Designing a minibinder against a rhodanese domain protein

The target was a rhodanese domain-containing protein from Alteromonadaceae, and the sequence used may represent just one domain of it. The site combined an arginine-rich patch, a neighboring stretch of small and acidic residues, and the hydrophobic start of the chain.

Target sequence: MLICLLLLPVTAAAHNGFTDIAVNELHQNGFNGLIIDVRSATEYAEGHVPGAINIPFDKLDAHLATLGSISQPMLVYCRSGRRAGIALQSLAQLGYTSLSHLDGDMLQWQASQLPVTSSHE

The starting design was a helical minibinder of 78 residues: HETPRERLLRQIREAIRLFRIYRDEYPEQLTEENLDYIIDETYDLIDHAKGAGFEREERQLRELLRFFKERDAEVKAQ

Here is the predicted structure of the unmutated complex.
Amino acid sequence: MLICLLLLPVTAAAHNGFTDIAVNELHQNGFNGLIIDVRSATEYAEGHVPGAINIPFDKLDAHLATLGSISQPMLVYCRSGRRAGIALQSLAQLGYTSLSHLDGDMLQWQASQLPVTSSHE
Amino acid sequence: HETPRERLLRQIREAIRLFRIYRDEYPEQLTEENLDYIIDETYDLIDHAKGAGFEREERQLRELLRFFKERDAEVKAQ
Repeated sequence: MLICLLLLPVTAAAHNGFTDIAVNELHQNGFNGLIIDVRSATEYAEGHVPGAINIPFDKLDAHLATLGSISQPMLVYCRSGRRAGIALQSLAQLGYTSLSHLDGDMLQWQASQLPVTSSHE
Repeated sequence: HETPRERLLRQIREAIRLFRIYRDEYPEQLTEENLDYIIDETYDLIDHAKGAGFEREERQLRELLRFFKERDAEVKAQ
């Protein structure tokens, strides 16, 4: 559940097995598929990648109808990468075959000063 | 028997207690990597508290979120 019992240092793990797409590549070229923000609804409302839909990482299996076919191209991101990694592993275990990660997630998107969509603008 | 709602409230309160301990007693553990983790968790807990109507705990979590984000900005500026 949501128990944060251990705040041990977690070495940054690479998101192995998934294609990375750089934030500038996404901004310049778009993505032919779903862009999925797996952060909290609060984070999404504060600002998100234009065109992204919000499906928190621990609720993906409740939204499978939204994801479409097993071959649906999906670009997944969170704030720092951790939740996106969990989401990508879950989607891979469900058999989705076209999975990508936004390299650097929202932190890199914001650091690159790229445009965001928000509910308050 | 503890209901799911009661379990969620207890878990949120336990997390608030732990996060306050790190803020108040172990600030040296708030490295850049640990701050990324705790900010993610705090955001997720805020959504759970809001969805369940735990207004007091939501306010407490939002106060912690402000502190951790401010500390994160300081750490990242170095």

All structures and changes in binding described here were computed predictions, with nothing measured in a lab. Each mutant was made from, and compared with, the best design so far, called the reference.

The first mutant carried Asp44→Tyr, in the binder's second helix. The aspartate had formed a salt bridge with target Arg83 but also sat near the negatively charged target Glu43. The mutant scored above the starting design and became the reference. Tyr44 only grazed target Asp58, while binder Asp40 traded a salt bridge with target Arg79 for one with Arg82. Relief of charge repulsion may have outweighed the loss of the ion pair at position 44.

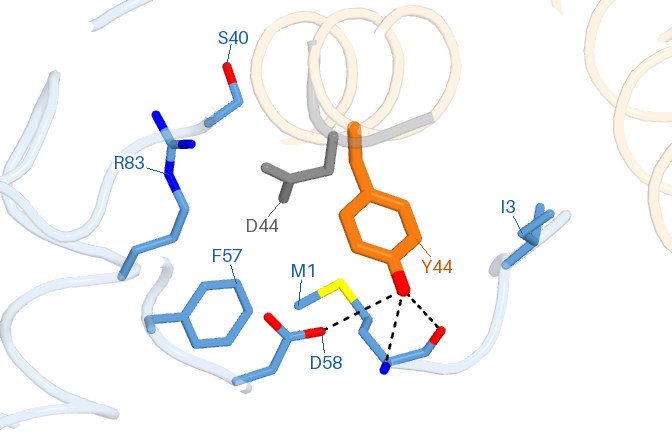
Asp44→Tyr near target Ser40, Asp58 and Arg83, with the old side chain in gray, the new one in orange and target residues in blue. The close-ups each come from a single predicted structure, whose polar contacts are dashed; the text goes by what most predictions agree on, which may be fewer bonds.

Asp40→Phe changed a residue one turn away, which had paired with target Arg82 and Arg83 while lying close to Glu43. This mutant came out far behind in the prediction. It could not be placed reliably on the target, probably because a neutral ring cannot replace a carboxylate between arginines.

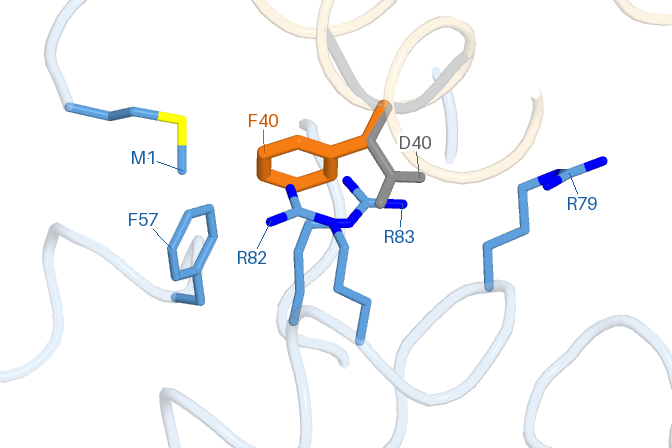
Asp40→Phe laid onto the reference pose, near target Arg79, Arg82 and Arg83.

Glu33→Phe, earlier in the same helix, replaced a side chain that had brushed target Val10 and Thr11. The result scored far below the reference. The binder shifted, leaving Phe33 in faint contact with target Arg82. Binder Asp36 and Asp40 actually gained interactions with target Arg79, so the contacts did not explain the drop.

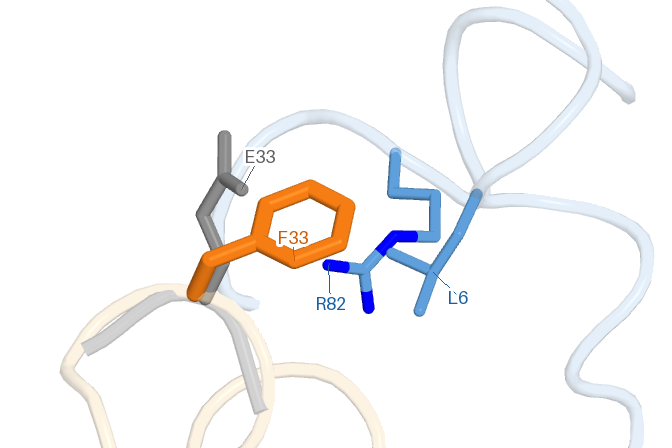
Glu33→Phe near target Leu6 and Arg82, with the old binder laid onto the new pose.

Asp36→Phe/Asp40→Ser/Tyr44→Leu altered successive turns of the second helix. Asp36 had paired with target Arg79 and rested against Ser80, Asp40 had bridged target Arg82 and Arg83, and Tyr44 had grazed target Asp58. This mutant was expected to be a much weaker binder. No dependable complex emerged. Losing both carboxylates was a plausible cause, though the three effects could not be separated.

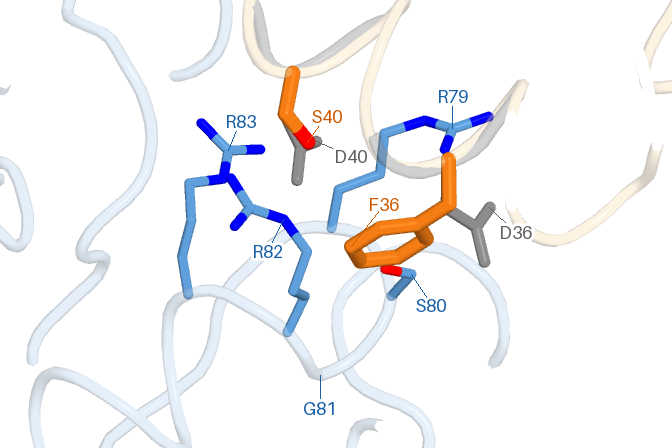
Asp36→Phe/Asp40→Ser laid onto the reference pose, near target Arg79, Ser80, Arg82 and Arg83.

Asp40→Gln put an amide in place of the carboxylate that engaged target Arg82 and Arg83. It scored far below the reference, with no convincing placement on the target. Glutamine can form hydrogen bonds but is longer and uncharged, suggesting that polarity alone was not enough here.

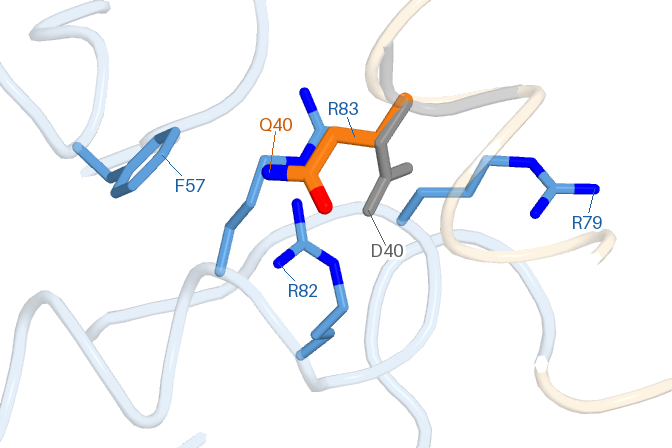
Asp40→Gln laid onto the reference pose, near target Arg79, Arg82 and Arg83.

Tyr37→Phe/Tyr44→Gly/Arg62→Phe spanned the second and third helices. Tyr37 had lain against target Cys4, Val10 and Arg82. Tyr44 had just reached target Asp58, and Arg62 had skimmed target Thr42 and Glu46. The mutant came out ahead in the prediction, and all three mutations were carried forward. In a shifted pose, Phe37 leaned on target Arg82 and Phe62 on target Thr42. Gly44 lightly touched target Ser40, against which binder Asp47 now settled. Phe62 may have covered the threonine's methyl group while glycine allowed a closer approach, but no mutation could be credited alone.

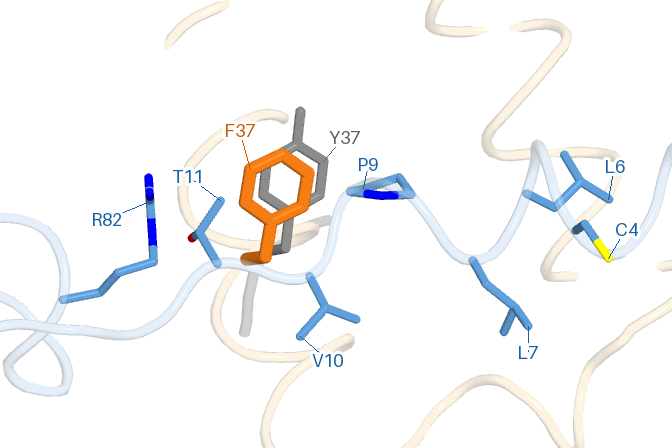
Tyr37→Phe near target Cys4, Val10 and Arg82.

Asp72→Tyr, in the third helix, replaced a salt bridge partner of target Arg79. The mutant was expected to be a stronger binder and became the new reference. Tyr72 rested on target Leu107, and the binder moved. Its Asp36 gained hydrogen bonds to target Arg79 and Ser80, its Asp40 regained the bridge to Arg79, and its Lys76 no longer sat near that arginine's positive charge. Both the hydrophobic contact and the rearranged polar network may have helped.

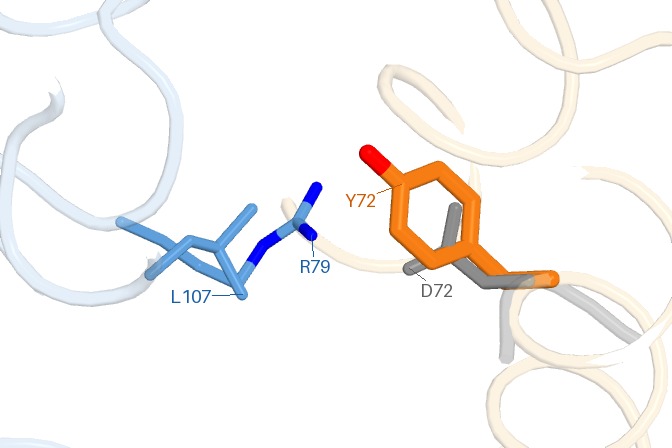
Asp72→Tyr beside target Arg79 and Leu107.

Arg5→Glu reversed a charge in the first helix, at a position with no consistent target contact. It scored about level with the reference. The glutamate found no partner either, presumably lying too far from the interface to matter.

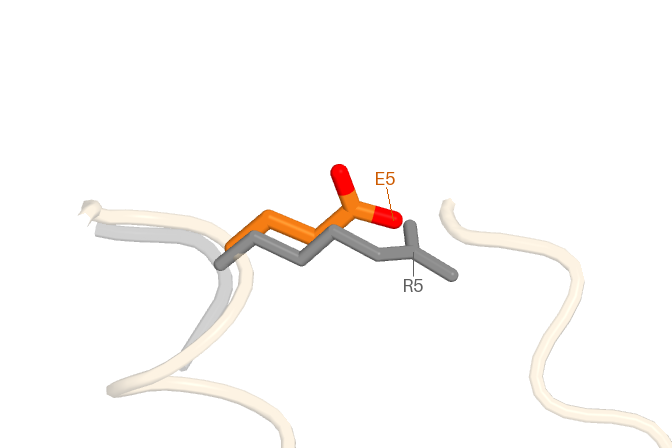
Arg5→Glu, with no target residue close enough to be drawn.

Gln11→Ile changed a first-helix residue that had rested on target Met1. The prediction was essentially unchanged. Isoleucine made no lasting contact, which suggested that touching the tip of the target chain contributed little.

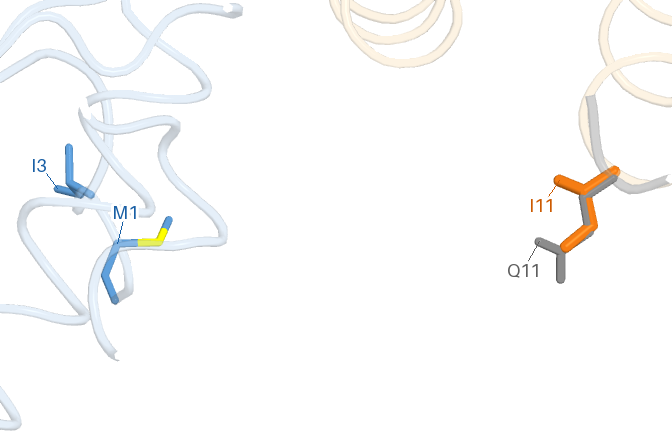
Gln11→Ile near target Met1 and Ile3.

Gly44→Asn added a polar side chain where the second helix had lightly touched target Ser40. This mutant came out behind in the prediction. Asn44 had no steady partner, and the contacts left the reason unclear. Bulk alone was a doubtful explanation, since tyrosine had earlier scored above the smaller aspartate here.

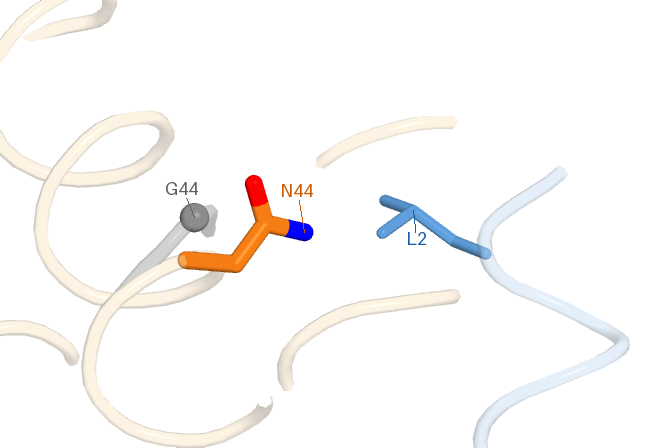
Gly44→Asn near target Leu2.

Leu18→Met swapped hydrophobic side chains in the first helix, where leucine had brushed target Ile3. Mutant and reference scored about the same. Methionine held no regular contact, so that marginal touch was probably dispensable.

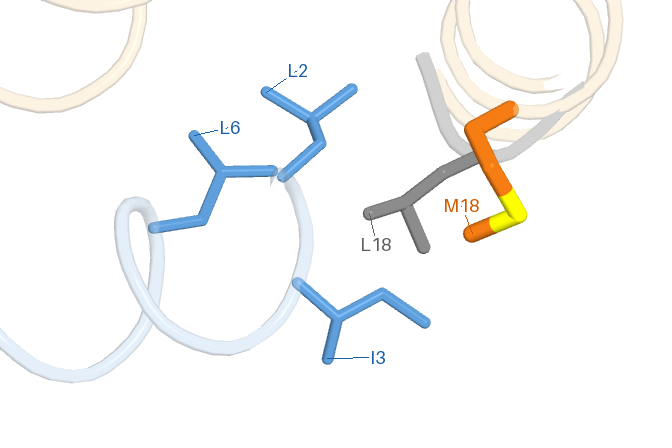
Leu18→Met near target Leu2, Ile3 and Leu6.

Tyr22→Gln removed a first-helix ring that had lain against target Leu6 and Leu7. The mutant came out roughly even, and the reference was kept. Glutamine maintained neither contact, another sign that this helix added little to predicted binding.

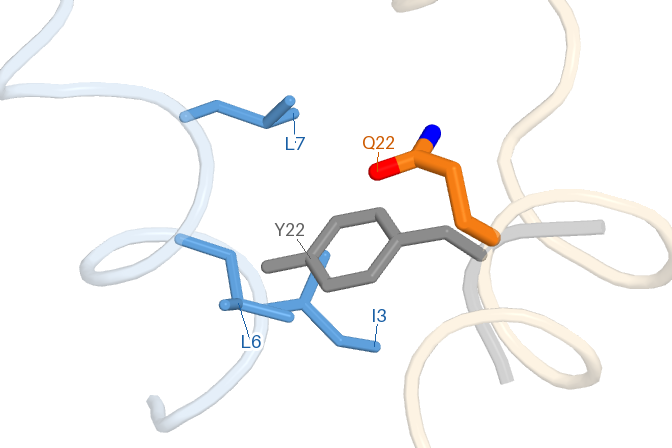
Tyr22→Gln near target Ile3, Leu6 and Leu7.

Phe37→Tyr/Gly44→Asp/Phe62→Arg restored three starting residues while keeping Tyr72. Phe37 had contacted target Val10 and Arg82, Gly44 had grazed target Ser40, and Phe62 had covered target Thr42. The mutant scored far below the reference. Tyr37 still met target Arg82, but Asp44 had no stable partner and Arg62 only skimmed target Thr42 and Glu46. As the pose shifted, binder Glu41 lost its bridge to target Arg82 and binder Asp47 lost its contact with target Ser40. The three positions apparently mattered as a group even with Tyr72 present.

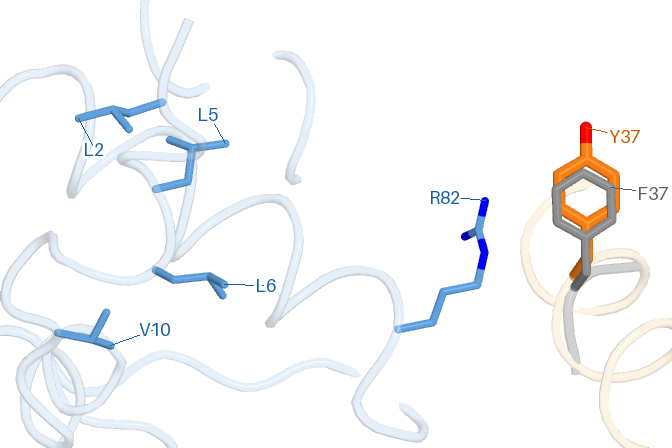
Phe37→Tyr near target Leu6, Val10 and Arg82.

Asp47→Tyr changed a second-helix residue nestled against target Ser40 and Ala41, where it had hydrogen bonded to the backbone of Ala41 and Thr42 and to the Thr42 side chain. A much weaker binder was predicted, and its position on the target was uncertain. A short carboxylate suits the exposed backbone amides at the start of a helix, an arrangement that tyrosine probably could not reproduce.

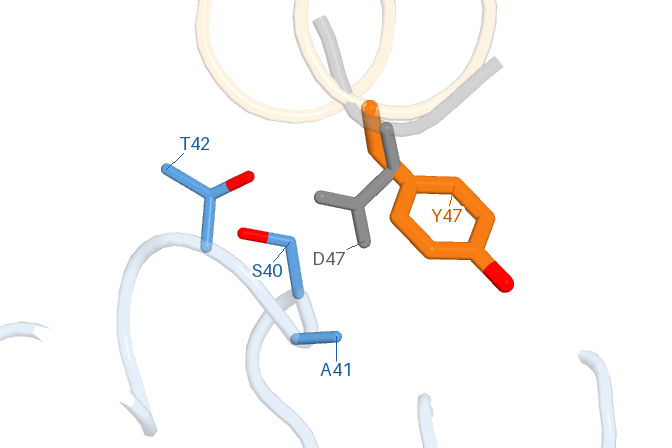
Asp47→Tyr beside target Ser40, Ala41 and Thr42.

In Arg5→Glu/Gln11→Glu/Asp40→Pro, the old Arg5 had lacked a steady contact, Gln11 had touched target Met1, and Asp40 had paired with target Arg79, Arg82 and Arg83. The combination came out far behind in the prediction and gave no trustworthy complex. Arg5→Glu had been neutral alone. Proline was the likeliest cause, since it removes those salt bridges and tends to break helices, though it was not tested separately.

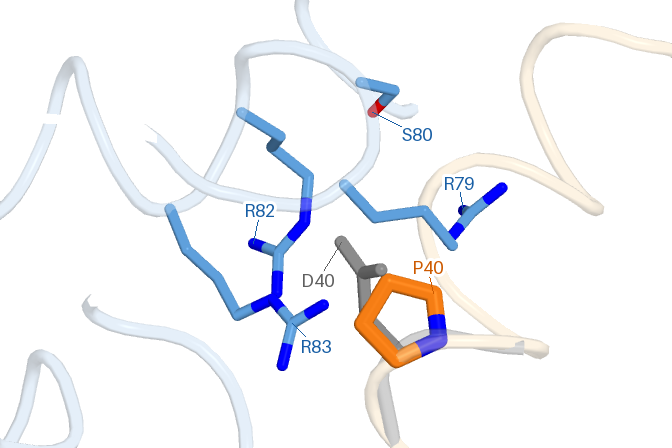
Asp40→Pro laid onto the reference pose, near target Arg79, Arg82 and Arg83.

Leu18→Met/Tyr22→Met/Asp36→Phe involved the first two helices. Leu18 had brushed target Ile3, Tyr22 had met target Leu6 and Leu7, and Asp36 had bonded with target Arg79 and Ser80. The mutant scored far below the reference and could not be placed with confidence. Positions 18 and 22 had each tolerated a change, so suspicion fell on the loss of Asp36, although no mutant isolated it.

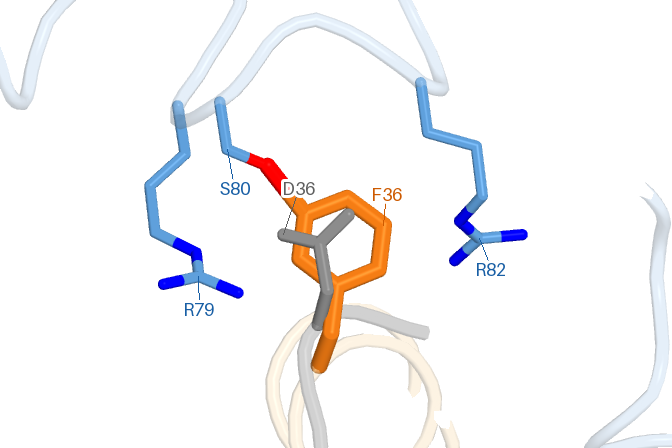
Asp36→Phe laid onto the reference pose, near target Arg79, Ser80 and Arg82.

The best design overall carried Tyr37→Phe/Asp44→Gly/Arg62→Phe/Asp72→Tyr. It scored far above the starting design, and its interface was predicted with confidence.

Final sequence: HETPRERLLRQIREAIRLFRIYRDEYPEQLTEENLDFIIDETYGLIDHAKGAGFEREERQLFELLRFFKERYAEVKAQ

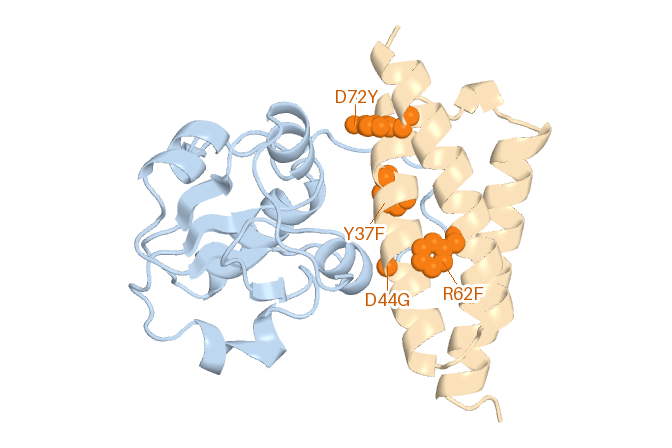
The final complex, with the target in pale blue, the binder in pale orange and side chains that differ from the start as orange spheres.

The predictions favored an interface carried by the binder's second helix, with short acidic side chains in specific places: Asp40 among target Arg79, Arg82 and Arg83, Asp47 at target Ala41 and Thr42, and probably Asp36 at target Arg79 and Ser80. Binder Glu41 paired with target Arg82 and binder Tyr43 hydrogen bonded to target Glu46, though neither was varied. Around this polar core, the predictions favored aromatic packing, with Tyr72 on target Leu107 and, as a set with Gly44, Phe37 on target Val10 and Arg82 and Phe62 on target Thr42.

The changes to avoid in the binder were replacing the core aspartates, putting aspartate or asparagine at position 44, and putting phenylalanine at position 33. The single mutations tried in the first helix made little difference to predicted binding.